The target is a bacterial DUF2185 domain-containing protein.

Target sequence: MAISNWVFSDEPNVMVITTRNIINNINPILSVWHDEEDRMWQFLDGTDVNEEDAMIVSLEKIVDIDNSVEEVSNLPLGWVAWREQKGSAWREQKGSAWKKQRG

Starting nanobody, numbered sequentially along the chain: DVQLVESGGGLVQPGGSLRLSCAASGFTFDTYIMGWFRQAPGKEREFIGAITGSGRFRFYAISEKGRFTISRDNSKNTLYLQMNSLRPEDTAVYYCAKSSKLHIDPESGYDYWGQGTLVTVSS

Folding the sequences together gives this model.
């Protein structure tokens, strides 16, 4: 039996939300959302997501792109983790508080 | 038991609109990705689009972009497909489908399907 390094409670093949620019390596992952209503993970570049730019990919694909998201694998449902740039420490807060502050 | 029942199909003239409904029961509707598919006579079943459990994100086949809108009302366990600017090429049986697990590939991985509702676009 192989030793697993997988840190998320969700299996690697579950589908998550990201953006075209993240998949194409144009923008870094700057925010991570763990939605309370449907338990969906979102990996976003810190900008408003246009529905046309949203993509659905495996959670494993996201970790392959940027394994620093593992640092927020325990992010509670309904919370957001965000950072100012790739390489910065993640900050976490309730998603409702984040949205109120920014918009 | 899981049930999906489509309705709202019928005969419509080119340029017209229809709204299809899919009544769902037997599972926790608001947590699953739901999809719409269609099958025209003599053709393979074709993915139209999908919607996340919360309804926040929608994914469409490129050919249908801009004319079709998927929505859901989780309080009524109902999935919708609004079809505008209909063309004869849209004639098909339309099916709703439930994903087999939470958060799987929206183009595949569906385990339950409705019986379908026929949409005919003809003058």
């Amino acid at each position: 039996m192989a030793i697993s390094n997988w840190v998320f409670s969700d299996e690697p093949n579950v589908m998550v939300i990201t953006t075209r620019n993240i998949i194409n390596n144009i923008n870094p992952i700057l925010s991570v959302w763990h939605d309370e209503e449907d338990r969906m993970w979102q990996f976003l570049d810190g900008t408003d997501v246009n529905e046309e730019d949203a993509m659905i990919v495996s959670l494993e694909k996201i970790v392959d792109i940027d394994n620093s998201v593992e640092e927020v694998s325990n992010l509670p449902l309904g919370w957001v983790a965000w950072r100012e740039q790739k390489g910065s420490a993640w900050r976490e807060q309730k998603g409702s508080a984040w949205k109120k502050q920014r918009g | 038991d899981v049930q999906l029942v489509e309705s709202g199909g019928g005969l419509v003239q080119p340029g017209g609109s229809l709204r299809l409904s899919c009544a769902a029961s037997g599972f926790t509707f608001d947590t699953y990705i739901m999809g719409w598919f269609r099958q025209a006579p003599g053709k393979e079943r074709e993915f139209i689009g999908a919607i996340t459990g919360s309804g926040r994100f929608r994914f469409y086949a490129i050919s249908e972009k801009g004319r079709f809108t998927i929505s859901r009302d989780n309080s009524k366990n109902t999935l919708y497909l609004q079809m505008n600017s209909l063309r004869p090429e849209d004639t098909a049986v339309y099916y709703c489908a439930k994903s087999s697990k939470l958060h799987i590939d929206p183009e595949s991985g569906y385990d339950y399907w409705g019986q379908g509702t026929l949409v005919t676009v003809s003058s």

Every structure and binding outcome here is a computed prediction, not a measurement.

## Mutant 1: Phe57Tyr

Does the binder lose affinity with Phe57Tyr, in CDR2? No, it is predicted to gain affinity, and this mutant becomes the baseline.

Phe57 lies against the target's Ile17, Gln42, Val49 and Ala54. Tyrosine keeps these contacts, reaches target Glu51 and hydrogen-bonds to Gln42. It probably suits a mostly nonpolar patch that also offers a polar partner, although contacts shift elsewhere too.

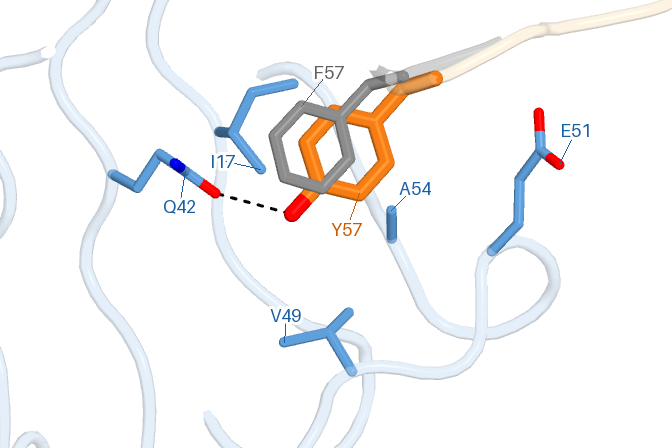
Phe57Tyr with target Ile17, Gln42, Val49, Glu51 and Ala54, showing the old side chain in gray, the new in orange and target residues in blue. The close-ups each come from a single predicted structure, whose polar contacts are dashed; the discussion ignores those that don't recur across predictions.

## Mutant 2: Leu102Met

Would the nanobody bind better or worse after Leu102Met, in CDR3? Neither: predicted binding is similar, and the baseline keeps leucine.

Both residues rest against target Glu11 and make a backbone hydrogen bond to target Asn13. Methionine adds packing against Asn13 with no evident benefit, suggesting that either flexible, nonpolar side chain will serve.

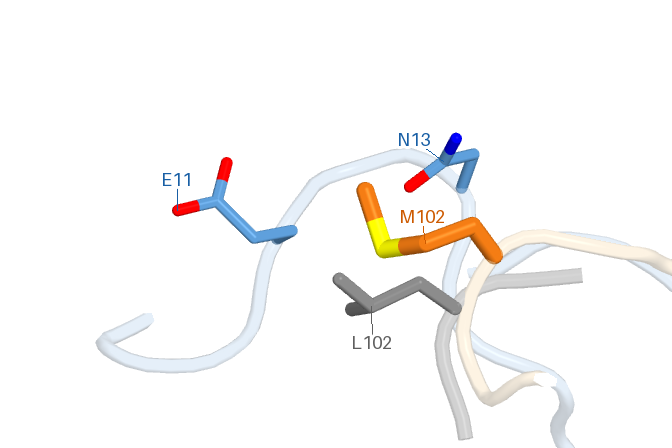
Leu102Met beside target Glu11 and Asn13.

## Mutant 3: Ser99Asp

Is Ser99Asp, in CDR3, a gain-of-affinity edit? No, it sharply reduces predicted affinity and is dropped.

Ser99 only grazes target Met15. The mutant cannot be placed reliably on the target, so its contacts are unknown. One plausible cost is holding a charged carboxylate, which prefers water, beside a nonpolar methionine.

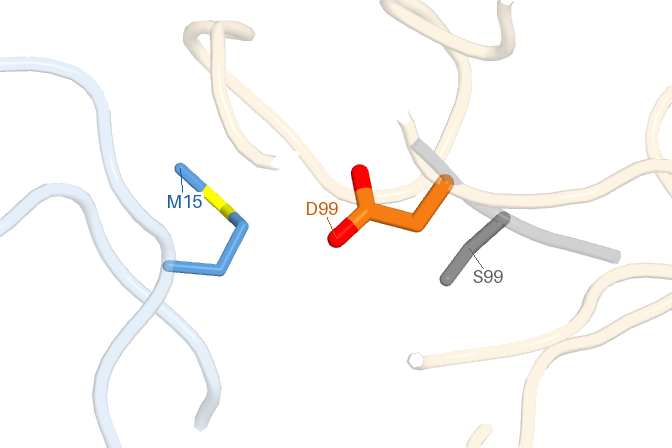
Ser99Asp beside target Met15.

## Mutant 4: Tyr57Trp

Does the CDR2 mutant Tyr57Trp lose affinity? No, modelled affinity is preserved, and tyrosine stays in the baseline.

Tryptophan still covers the target's Ile17, Val49 and Ala54 and hydrogen-bonds to Gln42. It gains target Leu44 while giving up packing against Gln42 and Glu51. A large aromatic ring with a hydrogen-bonding group seems to be the useful common feature.

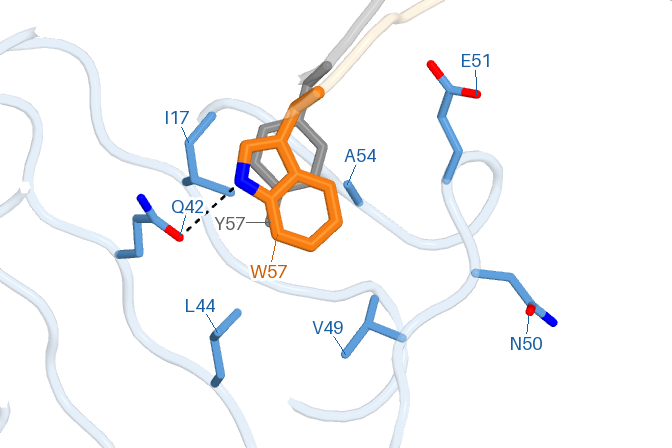
Tyr57Trp among target residues including Ile17, Gln42, Leu44, Val49 and Ala54.

## Mutant 5: Arg58His

Would binding be better or worse after Arg58His, in CDR2? Worse, according to the prediction, so arginine stays.

Arg58 holds target Glu51 through packing, a backbone hydrogen bond and a salt bridge. Histidine makes only a hydrogen bond. Being shorter and mostly uncharged, it is probably a poorer partner for the glutamate.

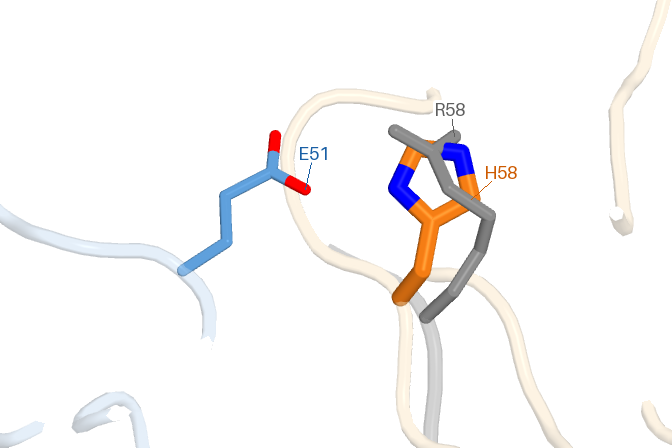
Arg58His beside target Glu51.

## Mutant 6: Gly53Lys and Tyr57Val

Do Gly53Lys and Tyr57Val, both in CDR2, bring a gain in affinity? No, predicted affinity falls steeply, and neither is kept.

No dependable complex emerges. Lysine adds bulk where glycine just brushes target Asp38, while valine removes the ring and hydroxyl that engage the target's patch around Ile17 and Gln42. Either edit could be responsible.

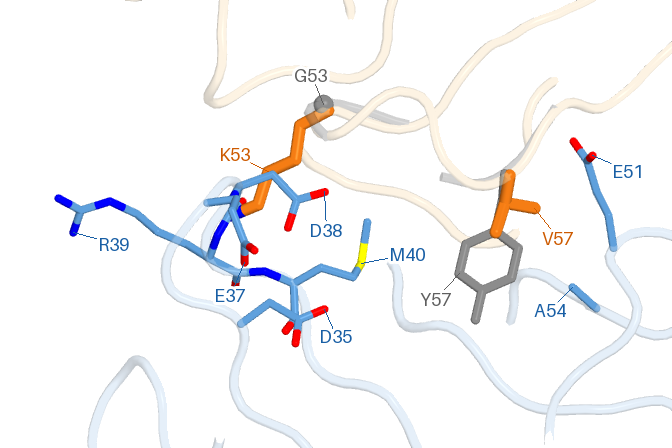
Gly53Lys and Tyr57Val overlaid on the baseline pose, with target residues including Asp38, Met40, Glu51 and Ala54.

## Mutant 7: Tyr57Phe and Ser100Ile

Does pairing Tyr57Phe in CDR2 with Ser100Ile in CDR3 cost affinity? Yes, a large loss is predicted, and the baseline stands.

The mutant's binding geometry is uncertain. Phenylalanine lacks the hydroxyl for target Gln42, but the starting design forms an interface without it. Suspicion therefore also falls on isoleucine, a branched residue replacing a small serine at the edge of target Met15, although that edit is not tested alone.

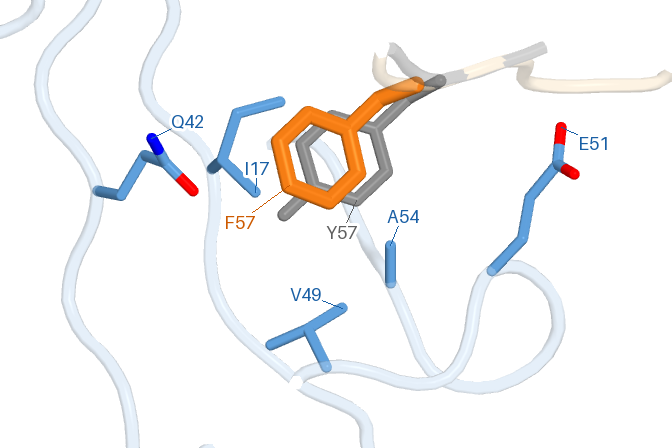
The Tyr57Phe edit with target Ile17, Gln42, Val49, Glu51 and Ala54.

## Mutant 8: Tyr57Phe and Phe59Met

Would the nanobody bind better or worse with Tyr57Phe and Phe59Met in CDR2? It is expected to bind much worse, so both are discarded.

Phe59 spans the target's Ile17, Ala54, Met55 and Ile56. Flexible methionine may cover this nonpolar surface less well than a flat ring, compounding the loss of the binder's Tyr57 hydroxyl. There is no trustworthy mutant structure to confirm this.

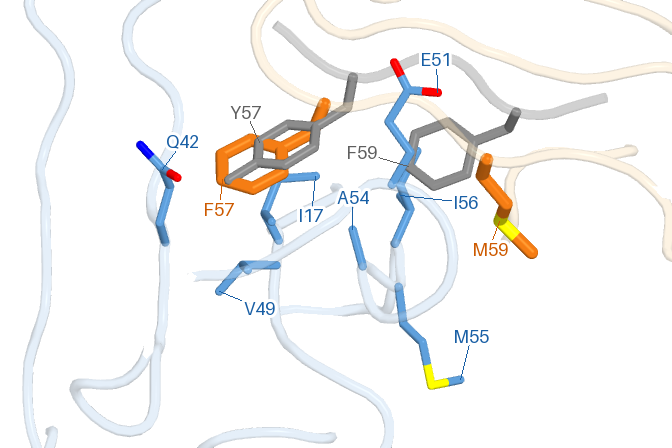
Tyr57Phe and Phe59Met with target residues including Ile17, Gln42, Ala54, Met55 and Ile56.

## Mutant 9: Ser54Val

Is Ser54Val, in CDR2, an affinity-raising edit? No, computed affinity drops greatly, and serine is retained.

Ser54 nestles against target Glu37 and Asp38, hydrogen-bonding to Asp38 through both backbone and side chain. Valine has no hydroxyl and would bring nonpolar bulk to an acidic loop, which may explain why no convincing bound arrangement is found.

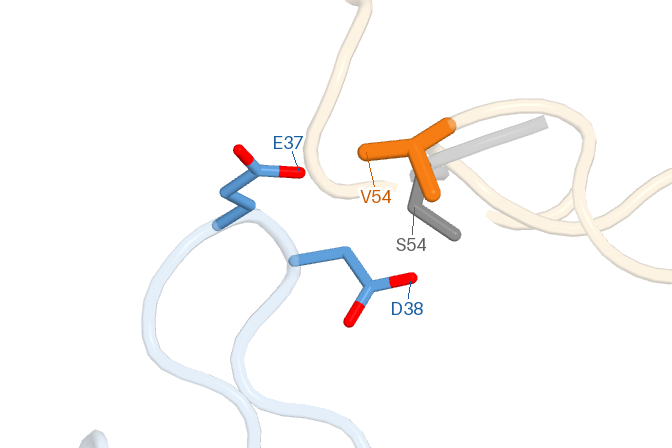
Ser54Val beside target Glu37 and Asp38.

## Mutant 10: Thr31Ser

Does the CDR1 mutant Thr31Ser lose affinity? No, predicted affinity is about the same, and the baseline keeps threonine.

Thr31 leans on target Asp38, whereas serine only skims Asp38 and its neighbor Arg39. The edit removes a methyl group and keeps the hydroxyl, and in this baseline the lost packing appears to matter little.

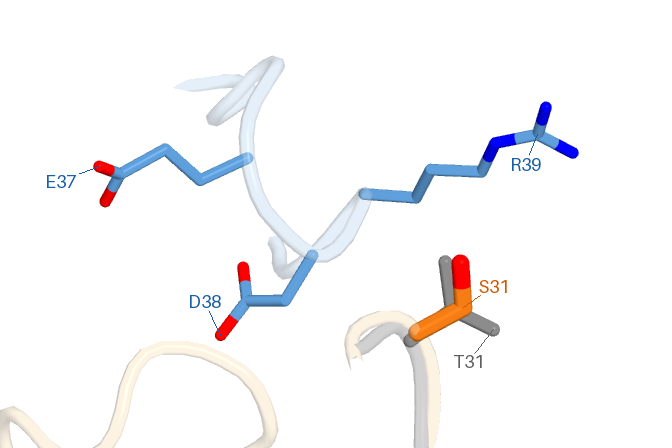
Thr31Ser with target Glu37, Asp38 and Arg39.

## Mutant 11: Lys101Trp

Would binding strengthen or weaken after Lys101Trp, in CDR3? It is predicted to weaken, so lysine stays.

Lysine makes only glancing contact with target Val14 and Met15, as tryptophan does with target Asn13 and Val14. The large ring finds no firm packing, but these faint contacts do not explain the loss.

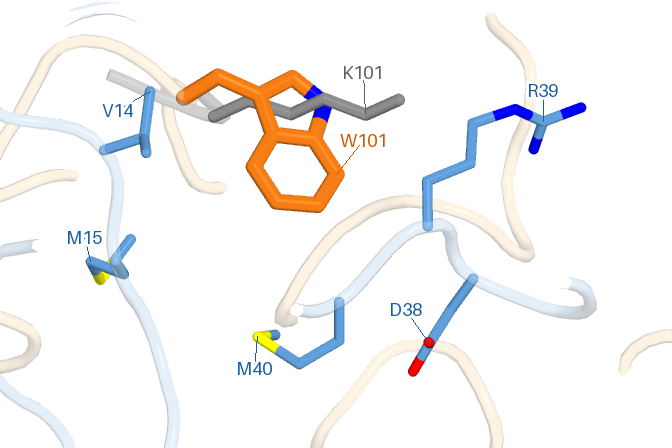
Lys101Trp with target Val14, Met15, Asp38, Arg39 and Met40.

## Mutant 12: Tyr57His

Is Tyr57His, in CDR2, a gain-of-affinity edit? No, it lowers modelled affinity severely and is set aside.

Tyrosine bridges the target's Ile17, Val49 and Ala54 while bonding to Gln42, but the histidine mutant has no reliable placement. Since phenylalanine and tryptophan both fit, histidine's ring is probably too small and polar for the patch, despite being able to hydrogen-bond.

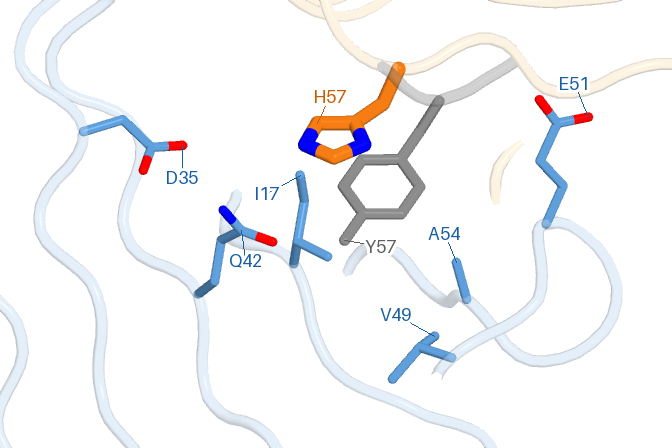
Tyr57His among target residues including Ile17, Gln42, Val49 and Ala54.

## Mutant 13: Asp30Gly and Gly53Gln

Does the binder lose affinity with Asp30Gly in CDR1 and Gly53Gln in CDR2? Yes, the predicted loss is large, and neither edit carries forward.

Both original residues lightly touch target Asp38, and the mutant's contacts cannot be assigned. A new glycine could loosen CDR1, or glutamine could crowd the target's loop. This pair cannot distinguish the two effects.

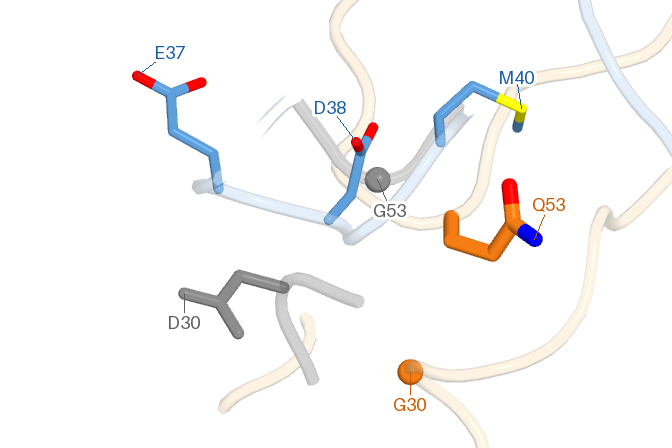
Asp30Gly and Gly53Gln with target Glu37, Asp38 and Met40.

## Mutant 14: Asp30Ser

Would the nanobody bind better or worse after Asp30Ser, in CDR1? Better, by prediction, and the edit joins Tyr57 in the baseline.

Aspartate and serine both sit at the fringe of target Glu37 and Asp38, so the likely benefit is removing a negative charge near an acidic loop. Elsewhere, binder Lys65 gains a salt bridge to target Glu52, while binder Tyr57 and Leu102 lose packing against target Glu51 and Glu11, respectively.

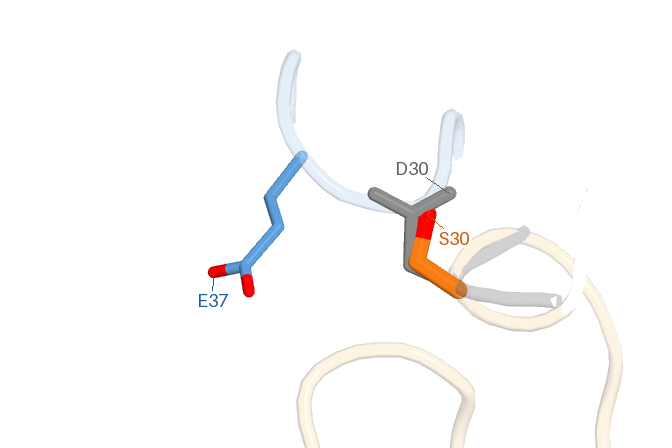
Asp30Ser beside target Glu37.

## Mutant 15: Phe59Leu

Does Phe59Leu, in CDR2, improve affinity? No, it greatly reduces predicted affinity, so phenylalanine remains.

The ring lies along the target strand that carries Ala54 and Ile56, and with leucine no credible complex is obtained. Leucine is nonpolar too, so the site seems to need a broad, flat side chain. The earlier pair containing Phe59Met fits this reading.

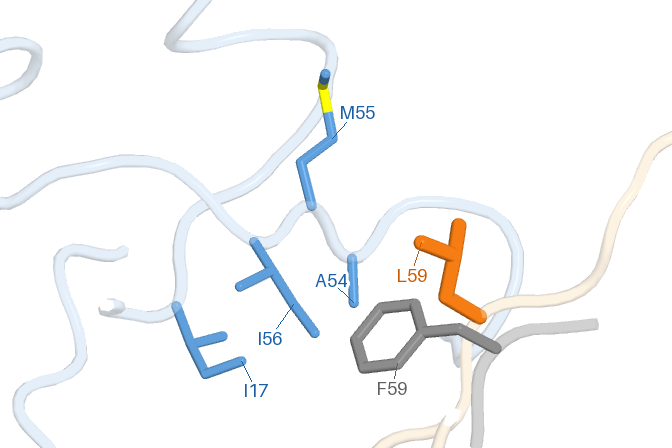
Phe59Leu with target Ile17, Ala54, Met55 and Ile56.

## Mutant 16: Thr31Ser

Does Thr31Ser cost affinity when CDR1 already carries Ser30? Yes, the modelled binder loses affinity, and threonine stays.

Packing against target Asp38 again fades. Binder Ser30 now settles against target Glu37, but binder Ser54 and Phe59 lose packing against target Asp38 and Ala54, respectively, and the binder's Lys65 salt bridge disappears. These wider shifts may explain why a previously neutral edit is costly in this baseline.

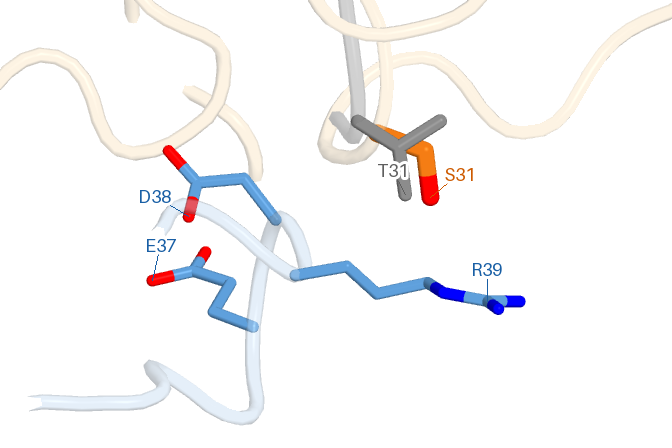
Thr31Ser beside target Glu37, Asp38 and Arg39.

## Mutant 17: Arg58Tyr and Lys101Leu

Would binding be better or worse with Arg58Tyr in CDR2 and Lys101Leu in CDR3? Far worse binding is predicted, and the baseline is unchanged.

Tyrosine cannot reproduce arginine's salt bridge to target Glu51. In this baseline, binder Lys101 pairs backbone to backbone with target Met15 and sits near the like-charged target Arg39. Leucine would remove that repulsion but might disturb the loop. With no settled structure for the pair, the loss cannot be assigned to either edit.

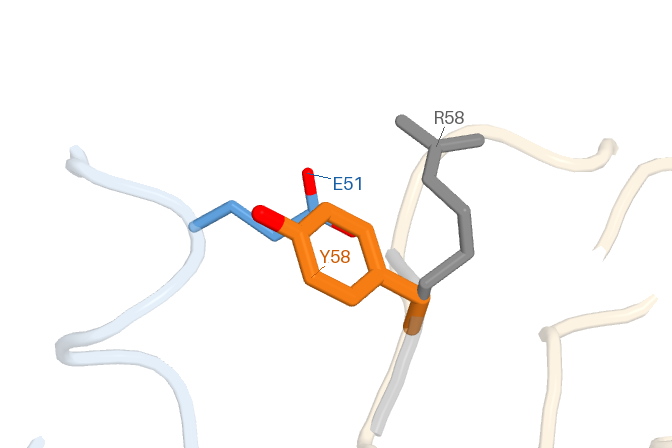
The Arg58Tyr edit overlaid on the baseline pose, beside target Glu51.

## Mutant 18: Gly53Arg

Is Gly53Arg, in CDR2, a gain-of-affinity edit? No, computed affinity falls sharply, and glycine is kept.

A positive charge near target Asp38 looks attractive, yet the mutant finds no well-defined fit. The position probably lacks room for a long side chain or needs glycine's backbone freedom. Either reason also fits the pairs that put lysine or glutamine here.

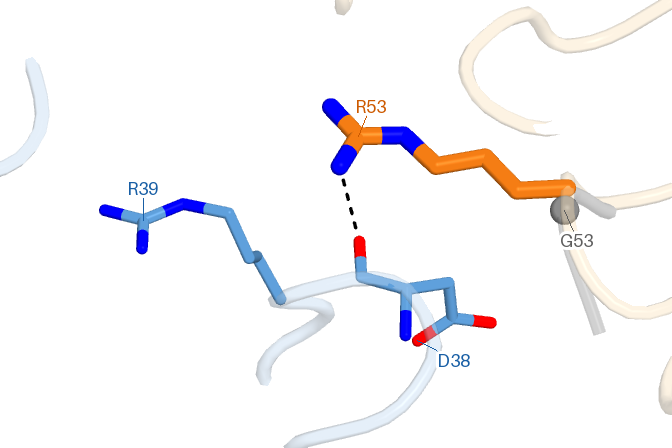
Gly53Arg beside target Asp38 and Arg39.

## Mutant 19: His103Ile and Gly109Phe

Does the binder lose affinity with His103Ile and Gly109Phe, both in CDR3? No, it gains predicted affinity, and both edits enter the baseline.

His103 only brushes target Asn13 and Met15, and Gly109 has no lasting contact. Ile103 pairs backbone to backbone with Asn13 and packs against the target's Met15, Val57 and Ser58, while Phe109 covers target Met15 and Ile56. Binder Ser99 and Leu102 also gain packing, although binder Ile104 gives up target Val57 and Ser58, and the Lys65 salt bridge is lost. Fuller burial of Met15 plausibly drives the gain, but neither edit can be credited alone.

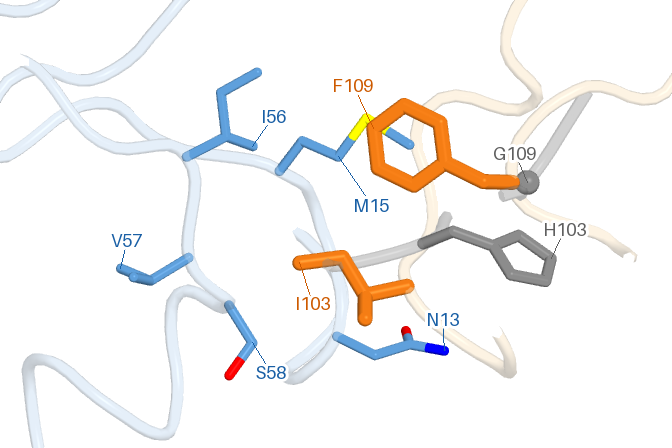
His103Ile and Gly109Phe with target Asn13, Met15, Ile56, Val57 and Ser58.

## What the target wants from a binder

The best design carries Asp30Ser, Phe57Tyr, His103Ile and Gly109Phe, and is predicted to bind far better than the start.

Its sequence: DVQLVESGGGLVQPGGSLRLSCAASGFTFSTYIMGWFRQAPGKEREFIGAITGSGRYRFYAISEKGRFTISRDNSKNTLYLQMNSLRPEDTAVYYCAKSSKLIIDPESFYDYWGQGTLVTVSS

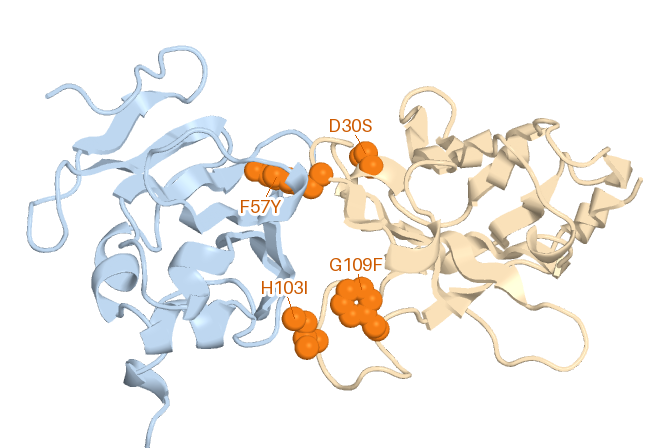
The whole final complex, with the target pale blue, the binder pale orange and side chains that differ from the start as orange spheres.

In CDR2, the predictions favor a large hydrogen-bonding aromatic at position 57, tyrosine or tryptophan, for the target's patch around Ile17 and Gln42. They also favor Phe59 against target Ala54 and Ile56, and Arg58 paired with target Glu51.

Near the target's acidic Glu37 and Asp38, they favor small, uncharged binder residues: Ser30, Thr31, Gly53 and the hydrogen-bonding Ser54. In CDR3, they favor nonpolar Ile103 and Phe109 together around target Met15, with backbone hydrogen bonds from binder positions 101 and 103.

The binder changes they disfavor are long side chains at 53, valine in place of the hydroxyl-bearing serine at 54, smaller side chains at 57 or 59, loss of the positive charge at 58, aspartate at 99 and tryptophan at 101.